# Nanobody edits against bacterial ribosomal protein uL18

The starting design was a 113-residue nanobody (VHH), modelled against a mostly helical patch of the bacterial large ribosomal subunit protein uL18.

Target sequence: MEASKKRLLTKGRKKKSIRKRISGTGERPRVSVTRSLKHISVQAIDDVSGSTVLGASTTQKELAELVGGKGGNKDAATKVGKAFGEKLVATGVKTIIFDRNGLMYHGRVKSLADGLREAGLDF

Starting design: QVQLQESGGGLVQPGGSLRLSCAASGTTLRNNIVGWYRQAPGKERELVASIIGRSRTNYAESVEGRFTISRDNVKNTLYLQMNSLKPEDTAMYYCRDFNSDSWGQGTQVTVSS

Residues are numbered sequentially along each chain, not by an antibody scheme. In CDR3, the binder's R96 formed a salt bridge with target E86, while F98 lay against target E86, K87 and A90. I33 of CDR1 rested on target K87, and framework L47 on target V89 and A90. In CDR2, S50 and R56 hydrogen-bonded to the target backbone at A90 and T91, respectively, and I52 packed against both residues.

All structures and binding changes described here were computed, and none was measured in the lab. Each variant was built on and compared with the best design up to that point, called the template.

## R96K and D101L

Together, R96K and D101L were predicted to be strongly beneficial. Lysine at binder position 96 kept the salt bridge to target E86. The binder's D101 had made no stable contact, whereas L101 packed against target L66 and A83. Replacing a carboxylate with a hydrophobic group beside these nonpolar residues is a plausible source of the gain, although the edits were not separated. Both entered the template.

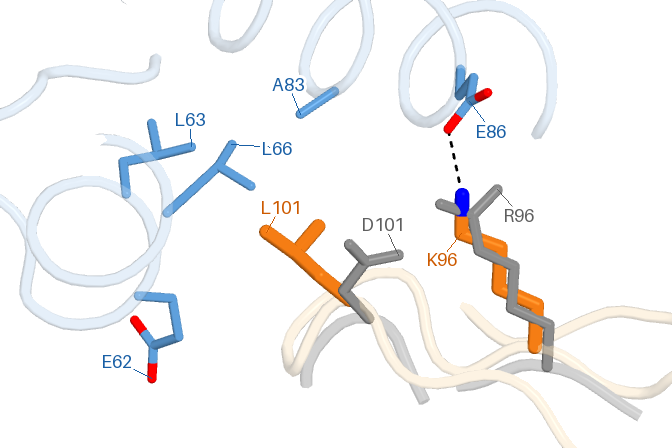
R96K and D101L near target E62, L63, L66, A83 and E86, with old side chains in gray, new ones in orange and target residues in blue. These views use one predicted model apiece and draw its polar contacts as dashes; only those that persist from model to model count as bonds in the text.

## F98L and N99L

The pair F98L and N99L underperformed by a wide margin in silico. The binder's L98 reached the same target residues as phenylalanine had (E86, K87 and A90), and L99, like asparagine, only grazed target E62 and K87. The contacts therefore did not explain the drop. Leucine may have covered the helix less fully than a flat ring, or suited the CDR3 loop poorly at 99. Neither edit was kept.

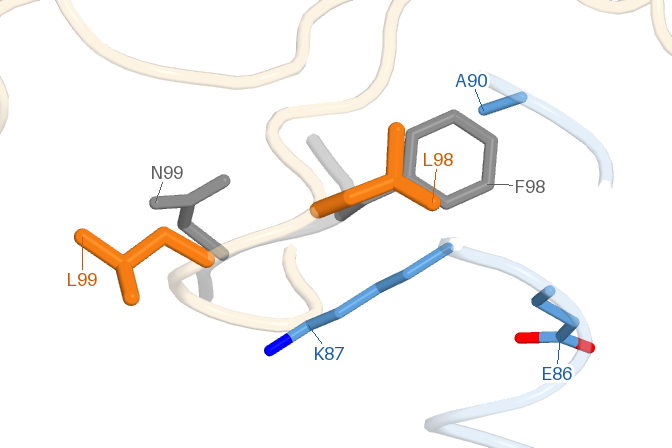
F98L and N99L, shown with target E86, K87 and A90.

## R56K and S100R

With R56K and S100R, predicted affinity increased. In the template, the binder's R56 had by now only marginal contact with target T91, and K56 restored the hydrogen bond to its backbone. S100 had scarcely reached target E62, but the longer, positively charged R100 formed a salt bridge with it. Either polar contact could have contributed, and both edits were carried forward.

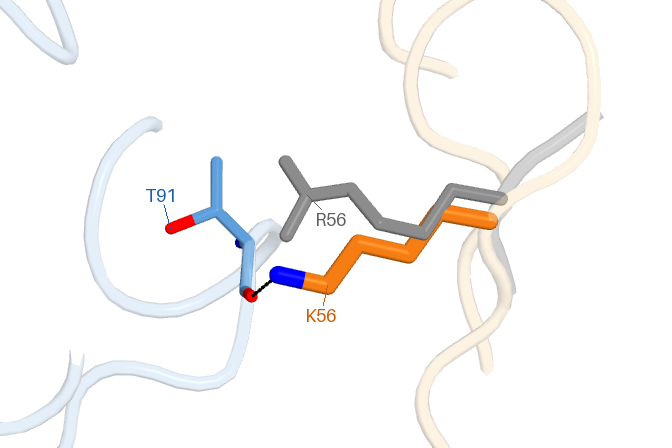
R56K beside target T91.

## I52T

The CDR2 edit I52T was predicted to be helpful. Isoleucine had packed against target A90 and T91, while the smaller threonine touched only T91. Its neighbours gained contacts, however: the binder's I33 settled onto target A90, and its N58 hydrogen-bonded to the backbone of target A90 and T91. A smaller, more polar side chain may have let the surrounding residues sit closer to the end of the helix. T52 became part of the template.

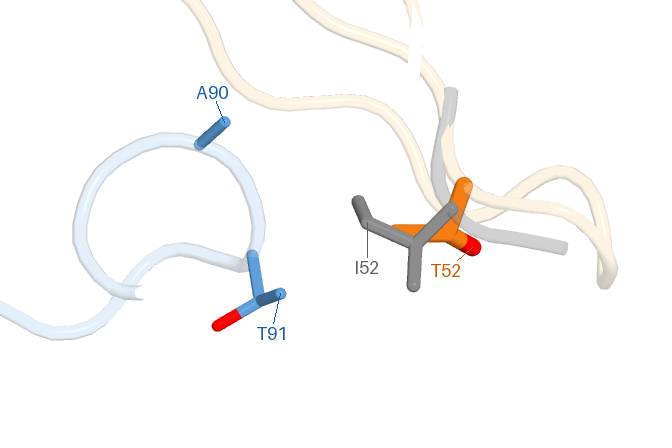
I52T next to target A90 and T91.

## N99Q

For N99Q, the predicted effect was negative. The binder's N99 had only brushed target E62 and K87, and the longer glutamine made a hydrogen bond to K87. Meanwhile, the bond from binder N58 to the target T91 backbone disappeared. Bonding to a flexible lysine often earns little, since water serves both partners well, but the contacts did not establish why the variant fell behind. The template kept N99.

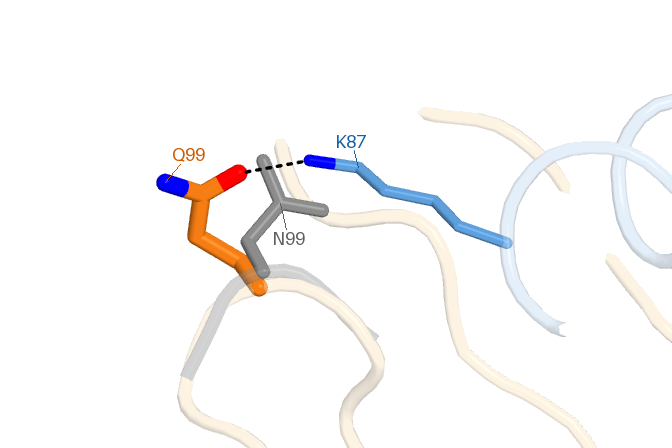
N99Q alongside target K87.

## F98D

F98D was predicted to be highly deleterious. Where the binder's ring had spanned target E86, K87 and A90, aspartate packed only against K87 and brought a negative charge close to E86. Binder L47 also lost its contact with target A90, and binder N58 its bond to the T91 backbone. Lost nonpolar surface and charge repulsion probably both counted against the edit, which was discarded.

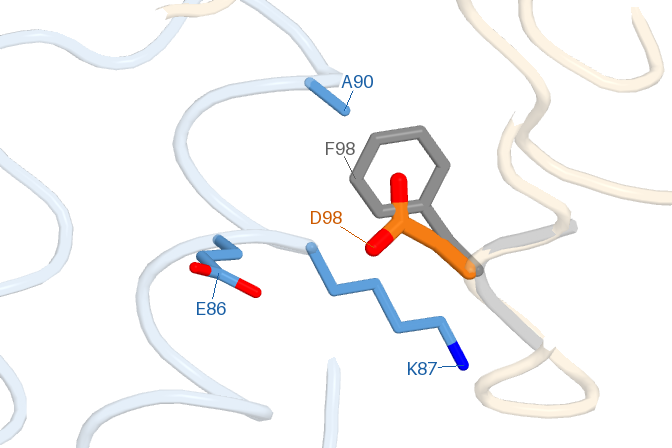
F98D with target E86, K87 and A90.

## I33F

Predicted affinity decreased sharply with I33F in CDR1. Phenylalanine contacted target K87, A90 and T91, just as isoleucine had. In CDR2, though, the binder's K56 and N58 both lost their hydrogen bonds to the target T91 backbone, with N58 packing against that residue instead. The bulkier ring may have altered how the nanobody sat on the helix. I33 stayed.

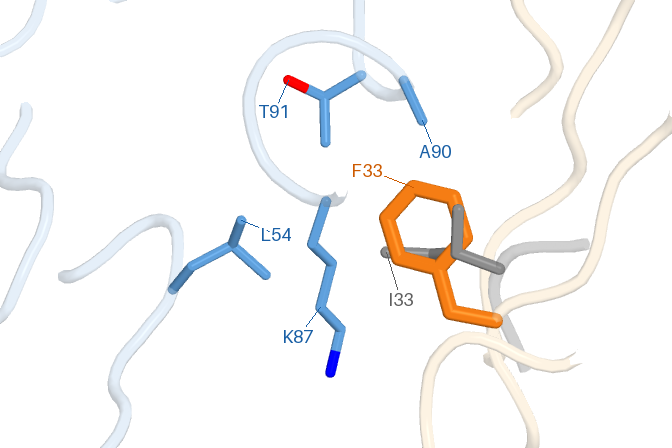
I33F among target L54, K87, A90 and T91.

## N58R and L101A

The combination of N58R and L101A was predicted to be very harmful. The binder's N58 had bonded to the backbone of target A90 and T91 and rested on G92. Arginine kept the T91 bond and packed against T91 and G92, but the A90 bond was lost, as was the bond from binder K56 to T91. L101, which in this template lay against target E62, became an alanine with no stable contact. With both CDR2 and CDR3 disturbed, the loss could not be assigned to either edit, and the template was unchanged.

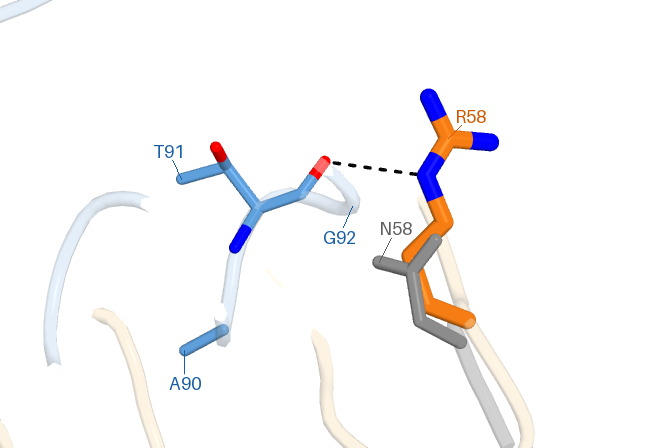
N58R near target A90, T91 and G92.

## R100I

On its own, R100I underperformed in silico. The binder's arginine had formed a salt bridge with target E62 while sitting near the like charge of target K61. Isoleucine removed both interactions and hardly touched E62. This suggests that the salt bridge was worth more than any repulsion cost, and R100 was retained.

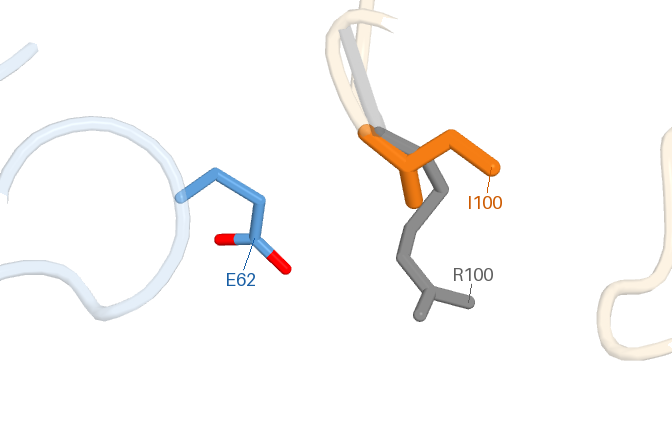
R100I opposite target E62.

## F98W

The predicted effect of F98W was negative. Tryptophan preserved the packing against target E86, K87 and A90 and added a hydrogen bond to the E86 backbone, while binder L47 lost contact with target A90. The larger ring may have fitted less well despite the extra bond. Its penalty was smaller than that of aspartate, consistent with a site that suits an aromatic face, but phenylalanine remained in the template.

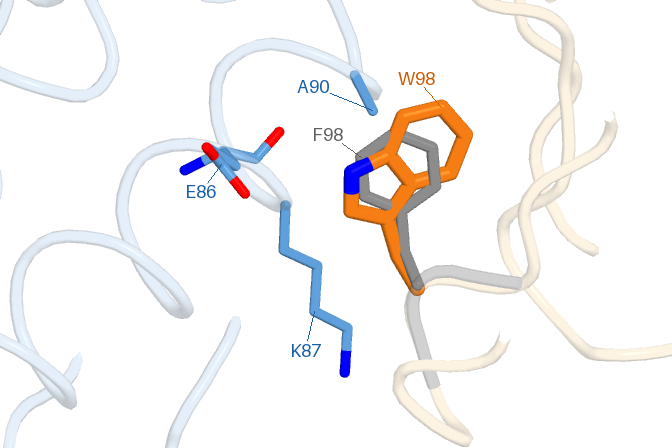
F98W against target E86, K87 and A90.

## N58H

N58H was predicted to be neutral. Histidine kept the hydrogen bond to the target T91 backbone and packed against T91 and G92. The bond from binder position 58 to target A90 was lost, along with that from binder K56 to T91. These bonds thus appeared dispensable here, or were offset by the ring's packing. The earlier N58R and L101A variant had shown the same CDR2 contact changes, hinting that its large drop owed more to L101A or to arginine's size and charge. The template kept N58.

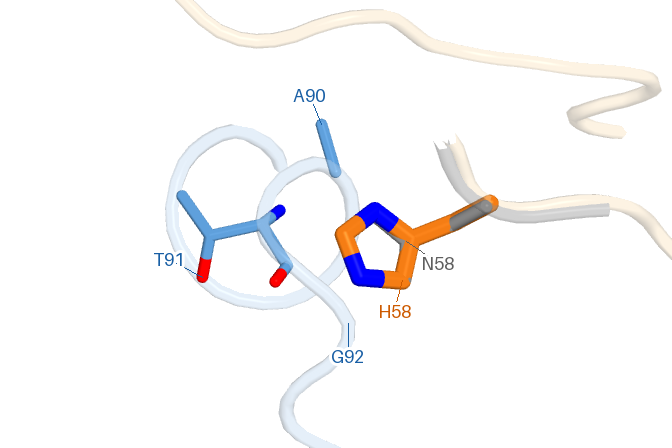
N58H beside target A90, T91 and G92.

## K96R and L101D

Restoring two starting residues with K96R and L101D had a strongly negative predicted effect. Binder position 96 formed its salt bridge with target E86 as either lysine or arginine. At 101, leucine's packing against target E62 gave way to an aspartate that only skimmed target L66. The contacts pointed to position 101, where a carboxylate would be poorly matched to a mix of nonpolar and acidic neighbours, but the edits again came as a pair. K96 and L101 stayed.

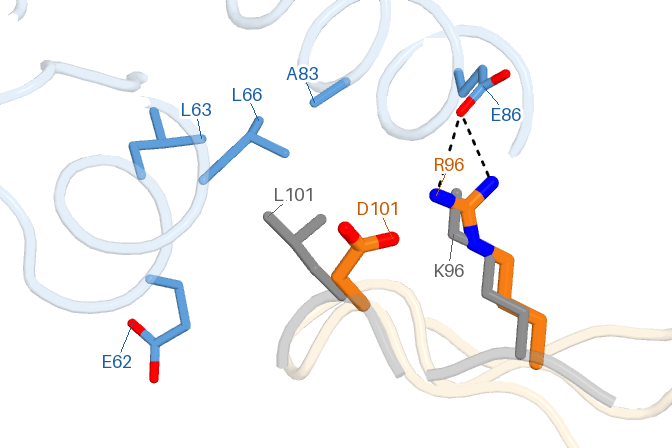
K96R and L101D with target E62, L63, L66, A83 and E86.

## S50G and N99A

Shortening two side chains with S50G and N99A greatly decreased predicted affinity. The binder's S50 had both packed against target A90 and bonded to its backbone, whereas glycine made only faint contact. Binder K56 and N58 also lost their bonds to the target T91 backbone. Position 99 stayed peripheral, with alanine just grazing target E62. S50 may help seat CDR2, though an effect of N99A on the shape of CDR3 could not be excluded. Both edits were dropped.

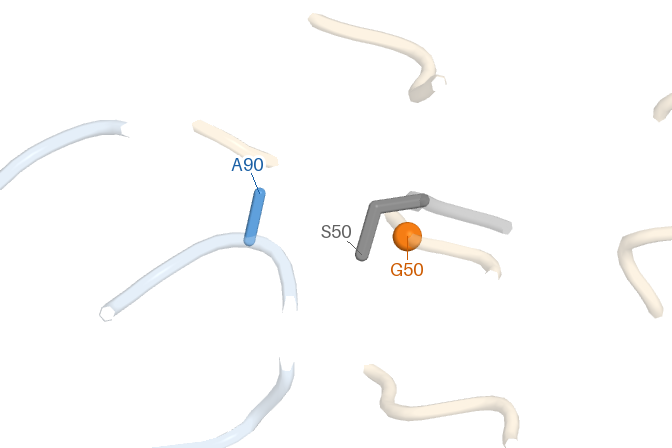
S50G next to target A90.

## I33E and K56N

The variant carrying I33E and K56N underperformed severely in silico. In the template, binder I33 had packed against target K87, A90 and T91, and binder K56 had bonded to the T91 backbone. The variant could not be placed on the target with confidence, so its contacts were unknown. A charge in a nonpolar packing position and a shorter reach at 56 were both possible causes. Neither edit was adopted.

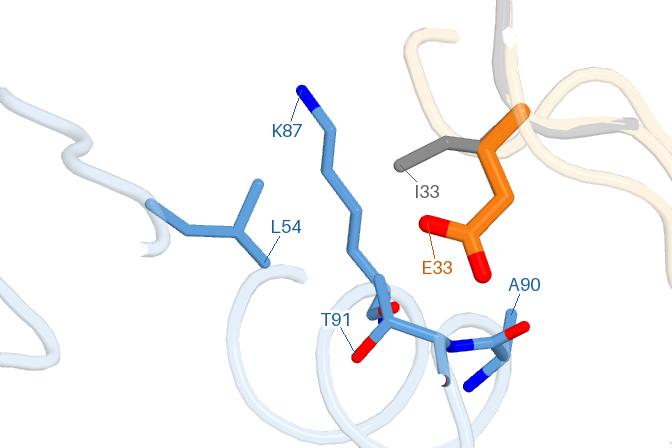
I33E with target L54, K87, A90 and T91, with the variant superimposed on the template's pose.

## R100K

R100K was predicted to be harmless, with no real gain either. Lysine kept the salt bridge to target E62, also packed against it, and no longer sat close to target K61. Set beside R100I, this suggests that positive charge mattered more than the particular side chain. Binder L47 lost contact with target A90 and binder N58 its bond to T91, so those losses alone were unlikely to explain the results for F98W and N99Q. R100 stayed in the template.

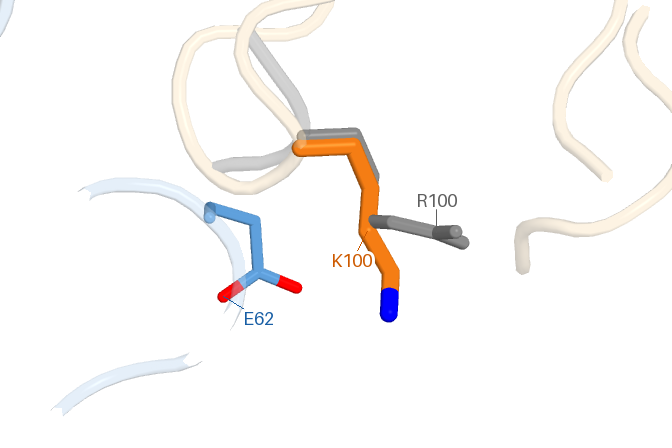
R100K facing target E62.

## T52V and L101N

Combined, T52V and L101N were predicted to be markedly deleterious. Valine packed against target T91 as threonine had, yet binder I33 lost target A90, and binder N58 lost its T91 bond and its contact with G92. This partly undid what I52T had brought, hinting that threonine's hydroxyl mattered as well as its size. N101 gave up leucine's packing against target E62 and only lightly touched L66, A83 and E86. Either edit could have been responsible, and neither was kept.

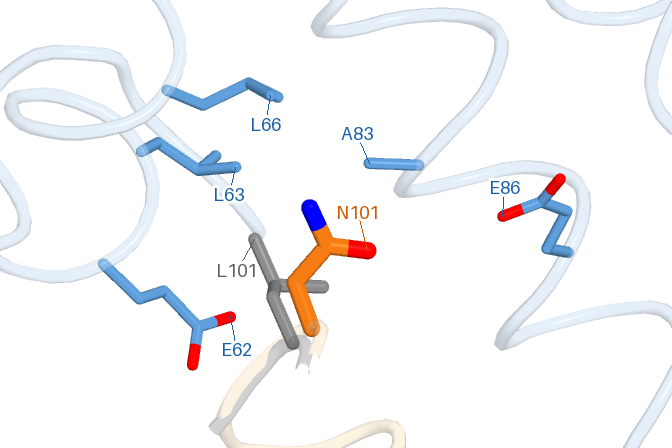
L101N near target E62, L63, L66, A83 and E86.

## Final design

The best design overall carried I52T, R56K, R96K, S100R and D101L. It far outperformed the starting design in silico, and its interface was predicted with confidence.

Final sequence: QVQLQESGGGLVQPGGSLRLSCAASGTTLRNNIVGWYRQAPGKERELVASITGRSKTNYAESVEGRFTISRDNVKNTLYLQMNSLKPEDTAMYYCKDFNRLSWGQGTQVTVSS

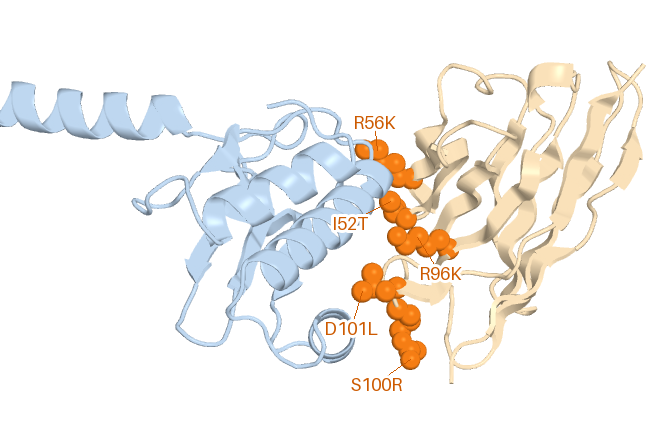
The whole final complex, with the target in pale blue, the binder in pale orange and side chains that differ from the start as orange spheres.

## What the predictions favor against uL18

The predictions favor a closely fitted nonpolar cover for the target helix from E86 to T91. Binder F98 and I33 supplied it, with L47 alongside at target V89 and A90. A larger side chain at either 33 or 98 was predicted to be harmful, as was aspartate at 98.

At the end of that helix, they favor polar CDR2 residues that can bond to the backbone of target A90 and T91: S50, K56, and asparagine or histidine at 58. Threonine was preferred to isoleucine at 52. The case for S50 and K56 rests on paired edits.

In CDR3, they favor positive charges facing the target's glutamates, with K96 at E86 and arginine or lysine at 100 reaching E62. Leucine was preferred at 101, near target E62, L66 and A83. Every variant that replaced it with a small or polar residue was predicted to bind much more weakly, although each carried a second edit. N99 made little contact, yet no variant that replaced it did as well.

The predictions argue against acidic side chains near target E62 and E86, against removing the positive charge at binder position 100, and against lengthening or enlarging binder residues 98 and 99, even when that adds a hydrogen bond.